The starting design is an antibody Fv modelled against a largely helical face of a bacterial plasmid stabilization protein.

Target sequence: MKFIIRSTARQDILNQFIYLIDQGVPNVASRFVDAVDETISRLTKQPNIGMPKKLKNPRLQGIRKWPVKGFEVVWIYYLVTKDALRVIRVLHGKRDINRILDSERD

Starting design: VH: DVQLVESGGGLVQPGGSRKLSCAASGFTLNSLGLHWVRQAPEKGLEWVAYINRKADKKYYADTVKGRFTISRDNPKNTLFLQMTSLRSEDTAMYYCARVEVDPDVFMIIMYVWGAGTTVTVSS VL: DIQLTQSPASLAVSLGQRVTISCRASESLTLRNNLPLQWYQQKPGQPPKLLIYAASIRASGVPARFSGSGSGTDFSLNIHPVEEDDIAMYFCQQIFYVYATFGGGTKLEIK

Predicted complex (target, then binder):
Amino acid sequence: MKFIIRSTARQDILNQFIYLIDQGVPNVASRFVDAVDETISRLTKQPNIGMPKKLKNPRLQGIRKWPVKGFEVVWIYYLVTKDALRVIRVLHGKRDINRILDSERD
Amino acid sequence: DVQLVESGGGLVQPGGSRKLSCAASGFTLNSLGLHWVRQAPEKGLEWVAYINRKADKKYYADTVKGRFTISRDNPKNTLFLQMTSLRSEDTAMYYCARVEVDPDVFMIIMYVWGAGTTVTVSS
Amino acid sequence: DIQLTQSPASLAVSLGQRVTISCRASESLTLRNNLPLQWYQQKPGQPPKLLIYAASIRASGVPARFSGSGSGTDFSLNIHPVEEDDIAMYFCQQIFYVYATFGGGTKLEIK
């Protein structure tokens, strides 16, 4: 199946990349981007392996989460449609995930 | 309308000191890391130093290590290069530069350059 | 440390001709299947201007007559057709996140 990374999710990935660069670990920053790409690729082949997440936001009904391989504190939040896997957000697990996603406009 | 403006150059004696400044306008310096790059007269470009956004990681070329200190004042949107023990080989145009990340390829490029300030080390 | 060796040091060509400038890295350049190699143009009295990044991507506003190619250790900047406005110094640069290295430069003149 094909995938779509929403602009907000792309910004999440870029922000984590820039954060890792700023921490002085550019090789880790590069590995993070590769790991996100690999994890999304796996999810397109097995979209139902992600854990369902209950939210108050009806626009995100059916959302699933799956950790980034090798960076398991960071999670990919995605929806599966008929045609595509939609990456909604890529968020660090220490953040207030429910608050962020319940306010998400899609 | 993004601009970097260097200042603080001039004539200095060997063994002397000088502090260069780089002021940003049209953006804040706190969003990305910053470089100093120099160019001796009729010569190529030489990387001098880098400071990260948080100012807790600093890197120097071997040619200046121990003599030059990079720093930044994020509230004032200003980058500095403190130079000491200056030598004739340090005579150059000094540029500050801001990096850019291409969001499609996740590659750092040096995108925004200042106009430069000249330091001349001469007796 | 990665060293960049640039050649030729200078050249003079007629308007409309093709110019090829070479940049060789002391070790292979690879980042996520991308090549962290840039080309800059510098006119007298001016700061450098970015032409090409990631070995082959033209920066915004750069004419199509500028192109970059190469991989591994060997990279090229191609200018065709050469115009009078192209009289400048040209530098290759690698930047691996925080460390930057520049080639020695190539002076382009029109004869």
């Amino acid at each position: 199946m094909k995938f779509i990374i929403r602009s907000t999710a792309r910004q999440d990935i870029l922000n984590q990349f820039i954060y890792l660069i700023d921490q002085g670990v550019p090789n880790v920053a590069s590995r993070f981007v590769d790991a996100v790409d690999e994890t999304i690729s796996r999810l397109t082949k097995q979209p139902n392996i992600g854990m369902p997440k209950k939210l108050k936001n009806p626009r995100l009904q059916g959302i699933r989460k799956w950790p980034v391989k090798g960076f398991e504190v960071v999670w990919i939040y995605y929806l599966v449609t008929k045609d595509a896997l939609r990456v909604i957000r890529v968020l660090h697990g220490k953040r207030d995930i429910n608050r962020i996603l319940d306010s998400e406009r899609d | 309308d993004v601009q970097l403006v260097e200042s603080g150059g001039g004539l200095v004696q060997p063994g002397g000191s000088r502090k260069l400044s780089c002021a940003a306008s049209g953006f804040t310096l706190n969003s990305l890391g910053l470089h100093w790059v120099r160019q001796a007269p009729e010569k190529g470009l030489e990387w001098v130093a880098y400071i990260n956004r948080k100012a807790d990681k600093k890197y120097y070329a071997d040619t200046v290590k121990g003599r030059f200190t990079i720093s930044r004042d994020n509230p004032k949107n200003t980058l500095f290069l403190q130079m000491t023990s200056l030598r004739s080989e340090d005579t150059a145009m000094y540029y500050c530069a801001r990096v850019e990340v291409d969001p499609d390829v996740f590659m750092i490029i040096m995108y925004v350059w200042g106009a430069g300030t000249t330091v001349t080390v001469s007796s | 440390d990665i060293q960049l060796t640039q050649s030729p040091a200078s050249l003079a060509v007629s308007l409309g001709q093709r110019v090829t400038i070479s940049c060789r890295a002391s070790e292979s350049l690879t980042l996520r299947n991308n090549l962290p190699l840039q080309w800059y143009q510098q006119k007298p009295g001016q700061p450098p201007k970015l032409l090409i990044y990631a070995a082959s991507i033209r920066a915004s506003g750069v004419p199509a007559r500028f192109s970059g190619s190469g991989s591994g250790t060997d990279f090229s900047l191609n200018i065709h057709p050469v115009e009078e406005d192209d009289i400048a110094m040209y530098f290759c640069q690698q930047i691996f996140y925080v460390y930057a290295t520049f080639g020695g430069g190539t002076k382009l003149e029109i004869k």

Binder residues are labelled VH or VL and numbered sequentially along each chain; unlabelled residues belong to the target. In CDR-H3, VH V101, VH F106 and VH I108 cover a hydrophobic patch formed by I13, L14, F17, I18, I21 and V33. CDR-H2 hydrogen-bonds to D22, CDR-L1 forms salt bridges with D34 and D37, and CDR-L3 rests against I21 and P26.

All structures and binding changes here come from computer prediction, not from laboratory measurement. Each candidate is compared with the parent sequence, the best design up to that point.

## Candidate 1

Q: VH R53 lies against D22 and hydrogen-bonds to it through its own backbone, while VL Y97 contacts I21 and P26. Is VH R53H + VL Y97I predicted to weaken or strengthen binding?

A: It weakens predicted binding sharply, and the model cannot place the binder reliably. Losing a positive charge beside an aspartate or a broad ring against nonpolar residues could each be responsible.

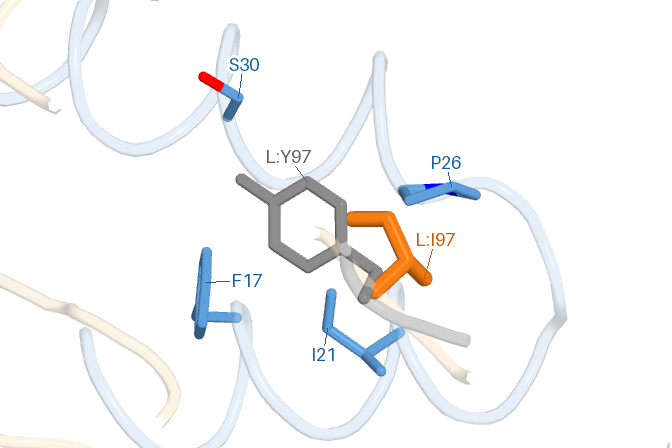
VL Y97I near target F17, I21, P26 and S30, with the old side chain gray, the new one orange and target residues blue. Throughout, dashed lines are the polar contacts of just the one model drawn; the description keeps to bonds found in a majority of the models.

## Candidate 2

Q: VH F106 sits among I13, L14, F17 and V33. What is the predicted binding outcome of VH F106P?

A: A large reduction, with no dependable pose. Proline probably fills too little of this hydrophobic patch, and it may also distort CDR-H3.

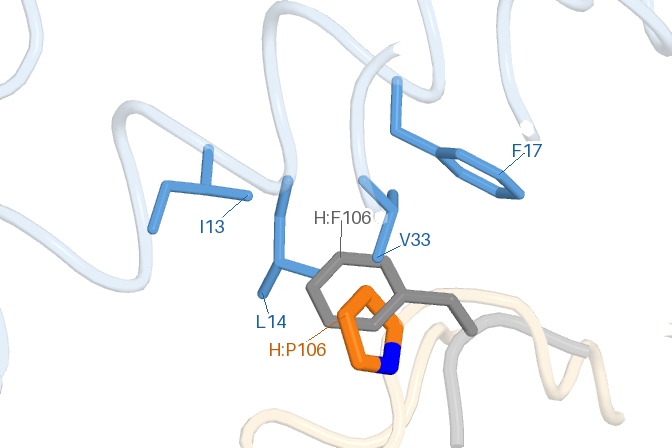
VH F106P beside target I13, L14, F17 and V33.

## Candidate 3

Q: VH N52 contacts D22 and hydrogen-bonds to its backbone; VH P103 grazes R10 and L14. What is the predicted consequence of VH N52R + VH P103F?

A: Decline, and a steep one. The binder's position becomes uncertain. Arginine may be too long to reproduce asparagine's hydrogen bond, or the loop may need proline's rigidity.

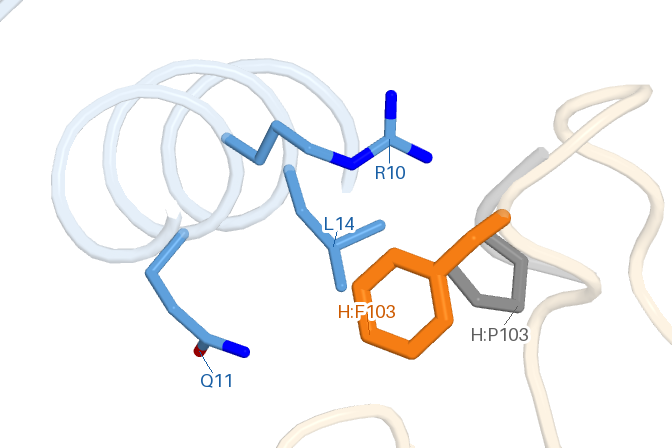
VH P103F near target R10, Q11 and L14.

## Candidate 4

Q: Should VH F106I, replacing the ring that contacts I13, L14, F17 and V33, be considered a predicted gain-of-binding variant?

A: No, predicted binding is neutral, and the parent sequence stays. Isoleucine keeps L14, F17 and V33 but misses I13, while VH V101 loses L14. This branched hydrophobic side chain apparently covers enough of the patch in this pose.

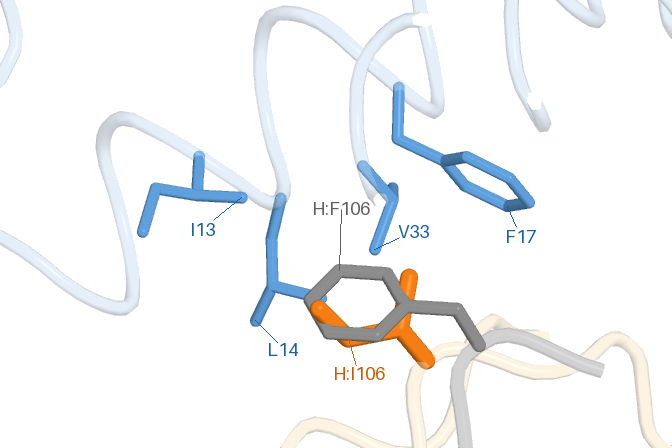
VH F106I beside target I13, L14, F17 and V33.

## Candidate 5

Q: VH L32 rests against I18, and VH P103 lightly brushes R10 and L14. Is VH L32I + VH P103L likely to strengthen binding?

A: No, it is predicted to weaken it, and no trustworthy pose emerges. Both new residues are nonpolar, so side-chain shape or loop conformation is a likelier cause than polarity.

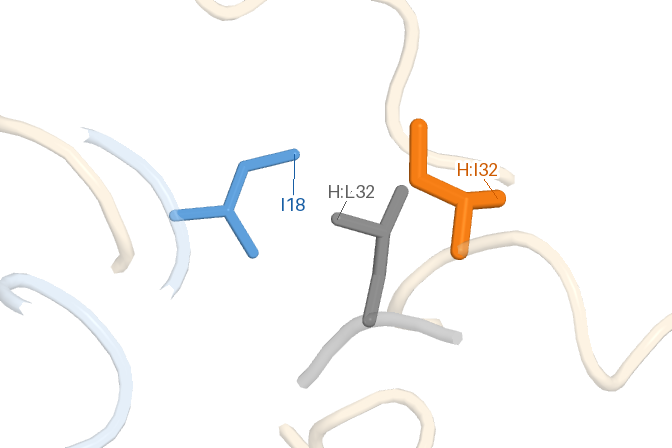
VH L32I near target I18.

## Candidate 6

Q: VH N52 and VH R53 both contact and hydrogen-bond to D22. Is VH N52M + VH R53H a stronger or weaker predicted binder than the parent sequence?

A: Much weaker in the model, which finds no convincing placement. Methionine lacks asparagine's hydrogen-bonding amide, and histidine is mostly uncharged, so the pair probably suits the acidic D22 poorly.

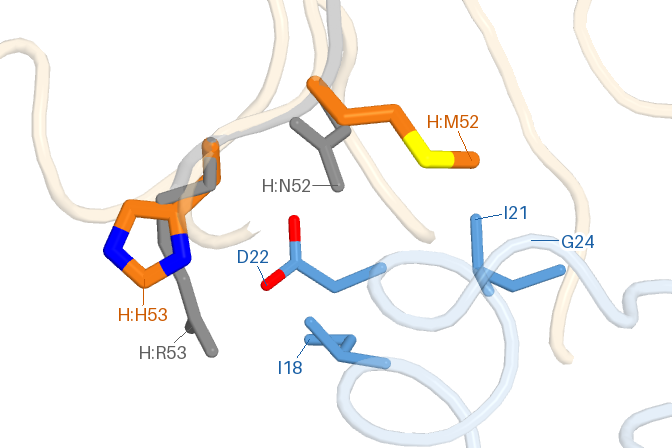
VH N52M + VH R53H near target I18, I21, D22 and G24.

## Candidate 7

Q: VH F106 occupies the hydrophobic patch. VL R32 lies along S30, V33 and D34 and forms salt bridges with D34 and D37. Does VH F106H + VL R32M weaken or strengthen predicted binding?

A: It weakens it greatly, leaving the modelled pose in doubt. Histidine brings polarity to a greasy surface, and methionine cannot form salt bridges; either could explain the drop.

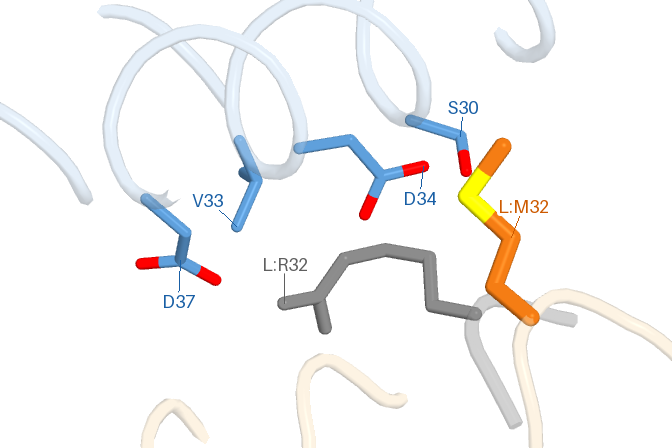
VL R32M near target S30, V33, D34 and D37, with the variant laid onto the earlier design's pose.

## Candidate 8

Q: VL L31 makes only glancing contact with S30. What is the predicted binding outcome of VL L31F?

A: An improvement in the model, and this becomes the parent sequence. The larger side chain reaches F17, probably extending the buried nonpolar surface by pairing two aromatic rings.

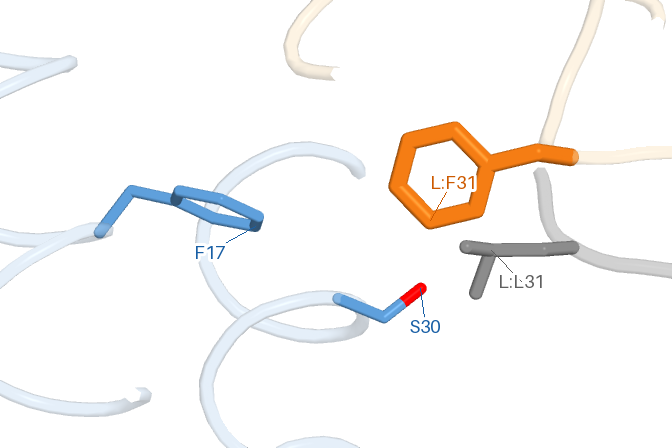
VL L31F beside target F17 and S30.

## Candidate 9

Q: Neither VH V99 nor VL I95 consistently touches the target. What is the predicted consequence of VH V99L + VL I95L?

A: Improvement, and both mutations are carried forward. Neither leucine makes a lasting target contact, but VL F31 gains P26 and S30, while VL Y97 no longer presses against I21. The effect seems indirect, perhaps through how the loops are supported, and cannot be assigned to either mutation.

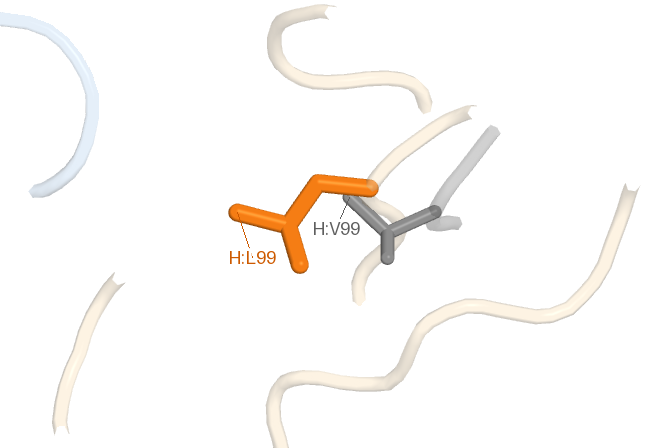
VH V99L, with no target residue close enough to be drawn.

## Candidate 10

Q: VH Y59 skims G24. VL Y97 now hydrogen-bonds to the backbone of I21 and contacts G24 and P26. Should VH Y59A + VL Y97L be considered a predicted gain-of-binding variant?

A: No, it loses a great deal of predicted binding. The alanine has no regular contact, and the leucine keeps only P26. The lost hydrogen bond and thinner coverage around G24 are plausible causes.

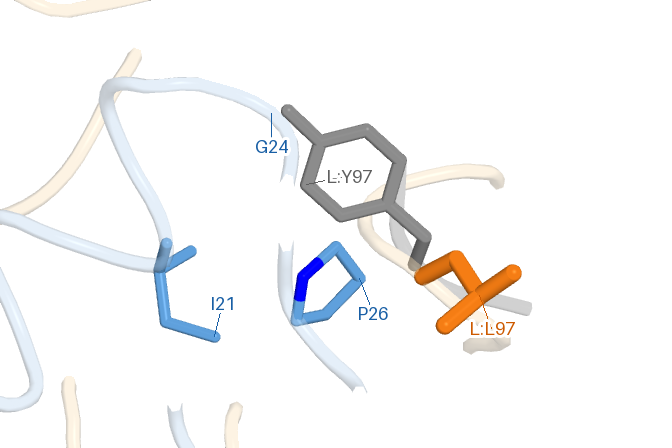
VL Y97L beside target I21, G24 and P26.

## Candidate 11

Q: VH P103 just reaches L14, and VH F106 contacts I13, L14, F17 and V33. Is VH P103Y + VH F106L likely to strengthen binding?

A: No, it is predicted to weaken it severely. The tyrosine settles against L14 and VL Y97 regains its packing with I21, but the leucine holds only V33. These gains apparently cannot offset uncovering the patch, though losing proline may contribute too.

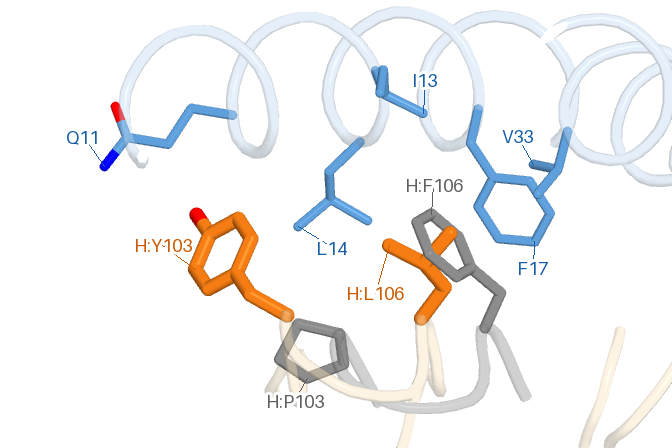
VH P103Y + VH F106L near target Q11, I13, L14, F17 and V33.

## Candidate 12

Q: VH L29 leans on Q11. Is VH L29R a stronger or weaker predicted binder than the parent sequence?

A: Neither; it is modelled about on par and is not kept. Arginine preserves the Q11 contact, suggesting an exposed site that accepts either a nonpolar or a charged side chain.

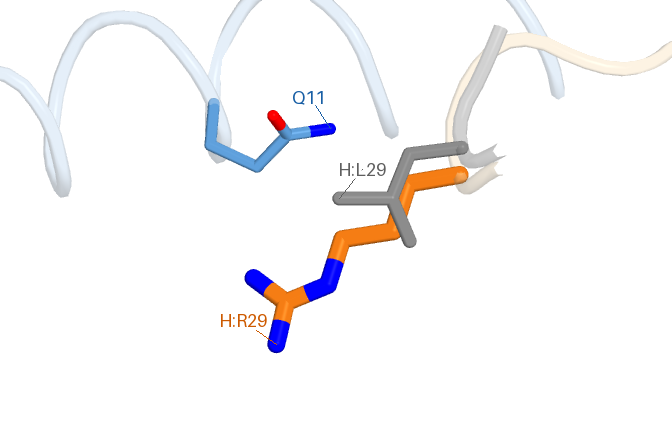
VH L29R beside target Q11.

## Candidate 13

Q: VL F96 and VL V98, in CDR-L3, have no consistent target contacts. Does VL F96K + VL V98I weaken or strengthen predicted binding?

A: It strengthens predicted binding and becomes the parent sequence. The pose shifts: VL K96 forms a backbone-to-backbone hydrogen bond with N27, and VL I98 meets G24 and P26. VH R53 gains a salt bridge with D22, VH K57 contacts Q23, and VH Y59 hydrogen-bonds to the backbone of Q23. Lost are the contacts of VH L29 with Q11 and VH V101 with L14, and the VH K54 hydrogen bond to D22. The benefit probably comes from this overall reseating, with no direct sign that lysine's charge matters.

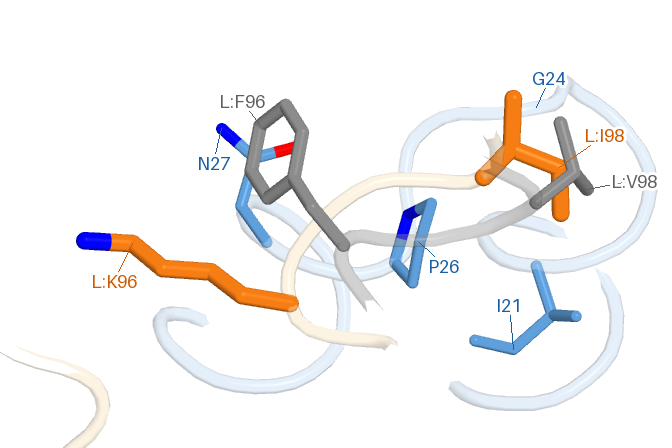
VL F96K + VL V98I near target I21, G24, P26 and N27, with the old binder laid onto the new pose.

## Candidate 14

Q: VH N30 makes no lasting target contact, and the backbone of VH D104 hydrogen-bonds to R10. What is the predicted binding outcome of VH N30S + VH D104E?

A: No meaningful shift, so the parent sequence stands. Serine also stays clear of the target, and glutamate keeps the hydrogen bond, presumably because it does not depend on side-chain length.

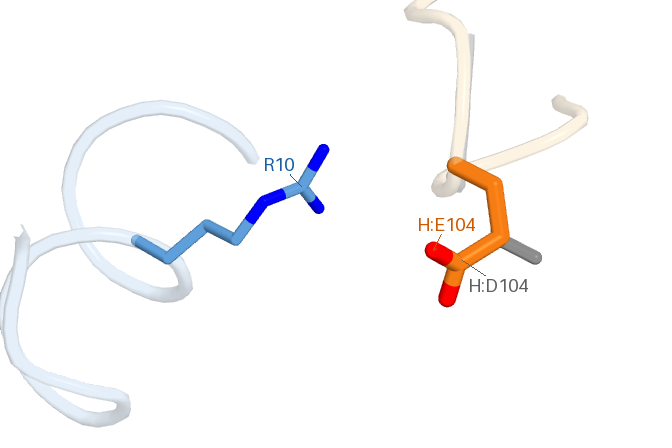
VH D104E beside target R10.

## Candidate 15

Q: VH L34 has no regular target contact, while VH F106 now touches R10, I13, L14, F17 and V33. What is the predicted consequence of VH L34M + VH F106L?

A: Decline. Methionine adds no contact, and leucine gives up R10 and I13. The backbones of VH P103 and VH D104 lose their hydrogen bonds to R10, and VL N33 loses V33. The tip of CDR-H3 may sit less securely without the ring.

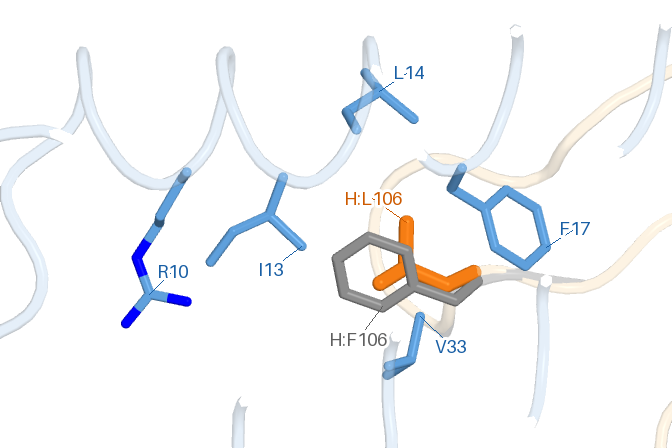
VH F106L, from the pair with VH L34M, near target R10, I13, L14, F17 and V33.

## Candidate 16

Q: Should VH F106L alone, at the site touching R10, I13, L14, F17 and V33, be considered a predicted gain-of-binding variant?

A: No, it loses predicted binding heavily. Leucine retains only F17 and V33. VL R32 gains a salt bridge with D34, but VH R53 loses its salt bridge with D22, and VH Y59 lets go of Q23 and G24. Poor filling of the patch seems to unsettle distant contacts. Isoleucine was tolerated in the earlier pose, so shape and context may matter as much as size.

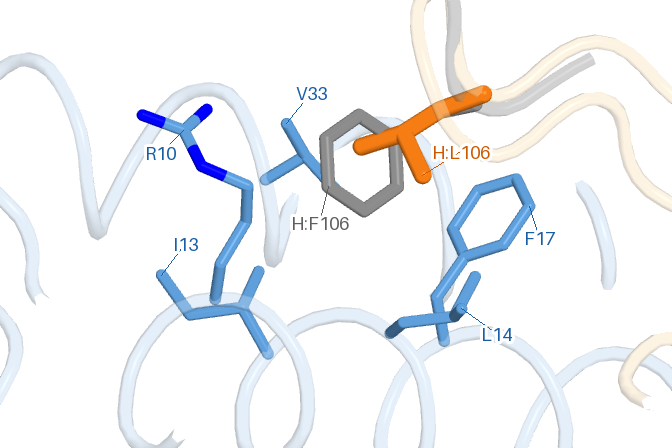
VH F106L near target R10, I13, L14, F17 and V33.

## Candidate 17

Q: VH F106 covers the same patch, and VL F31 now lies against N27, S30 and R31. Is VH F106L + VL F31Q likely to strengthen binding?

A: No, it is predicted to weaken it. Leucine keeps L14, F17 and V33, and glutamine trades the ring's packing for a hydrogen bond to S30. Both CDR-H3 backbone hydrogen bonds to R10 disappear, as does the contact of VL R32 with E38. VH F106L could account for the decline; the contacts do not clearly explain why it is milder here than alone.

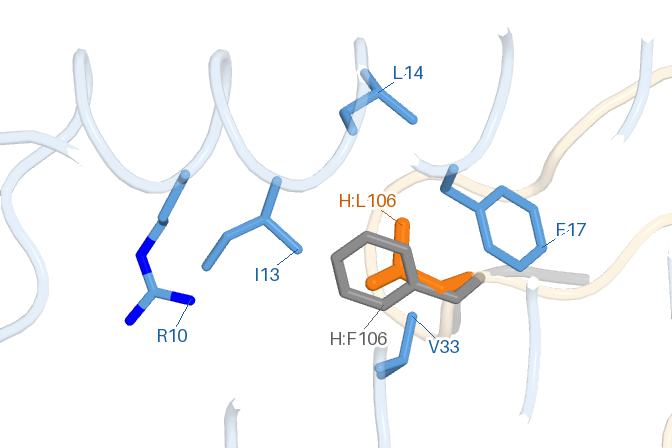
VH F106L, from the pair with VL F31Q, near target R10, I13, L14, F17 and V33.

## The resulting design

The best design is candidate 13, which carries VH V99L + VL L31F + VL I95L + VL F96K + VL V98I. It is predicted to bind far better than the starting design, with a confidently modelled interface.

Final design: VH: DVQLVESGGGLVQPGGSRKLSCAASGFTLNSLGLHWVRQAPEKGLEWVAYINRKADKKYYADTVKGRFTISRDNPKNTLFLQMTSLRSEDTAMYYCARLEVDPDVFMIIMYVWGAGTTVTVSS VL: DIQLTQSPASLAVSLGQRVTISCRASESLTFRNNLPLQWYQQKPGQPPKLLIYAASIRASGVPARFSGSGSGTDFSLNIHPVEEDDIAMYFCQQLKYIYATFGGGTKLEIK

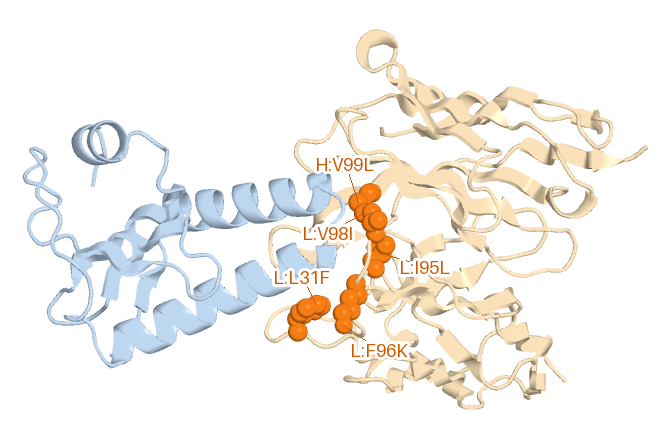
The whole final complex, with the target pale blue, the binder pale orange and side chains that differ from the start as orange spheres.

## What this target wants

The predictions favor a large hydrophobic side chain over I13, L14, F17 and V33, supplied by VH F106 and flanked by VH V101 and VH I108. They also favor phenylalanine at VL 31, which ends up against N27, S30 and R31.

Around this core, the favored design has polar partners: VH N52 and a positive VH R53 for D22, VL R32 for D37, VL N33 for D34, and the CDR-H3 backbone for R10. The stretch from Q23 to N27 takes tyrosines at VH 59 and VL 97, nonpolar packing from VL I98 and a backbone hydrogen bond from VL K96. Supporting positions such as VH 99 and VL 95 may matter without touching the target.

The predictions argue against proline or leucine at VH 106. They also caution against replacing VH N52, VH R53, VH P103, VL R32 or VL Y97, although these were changed only in pairs, so their individual importance remains uncertain.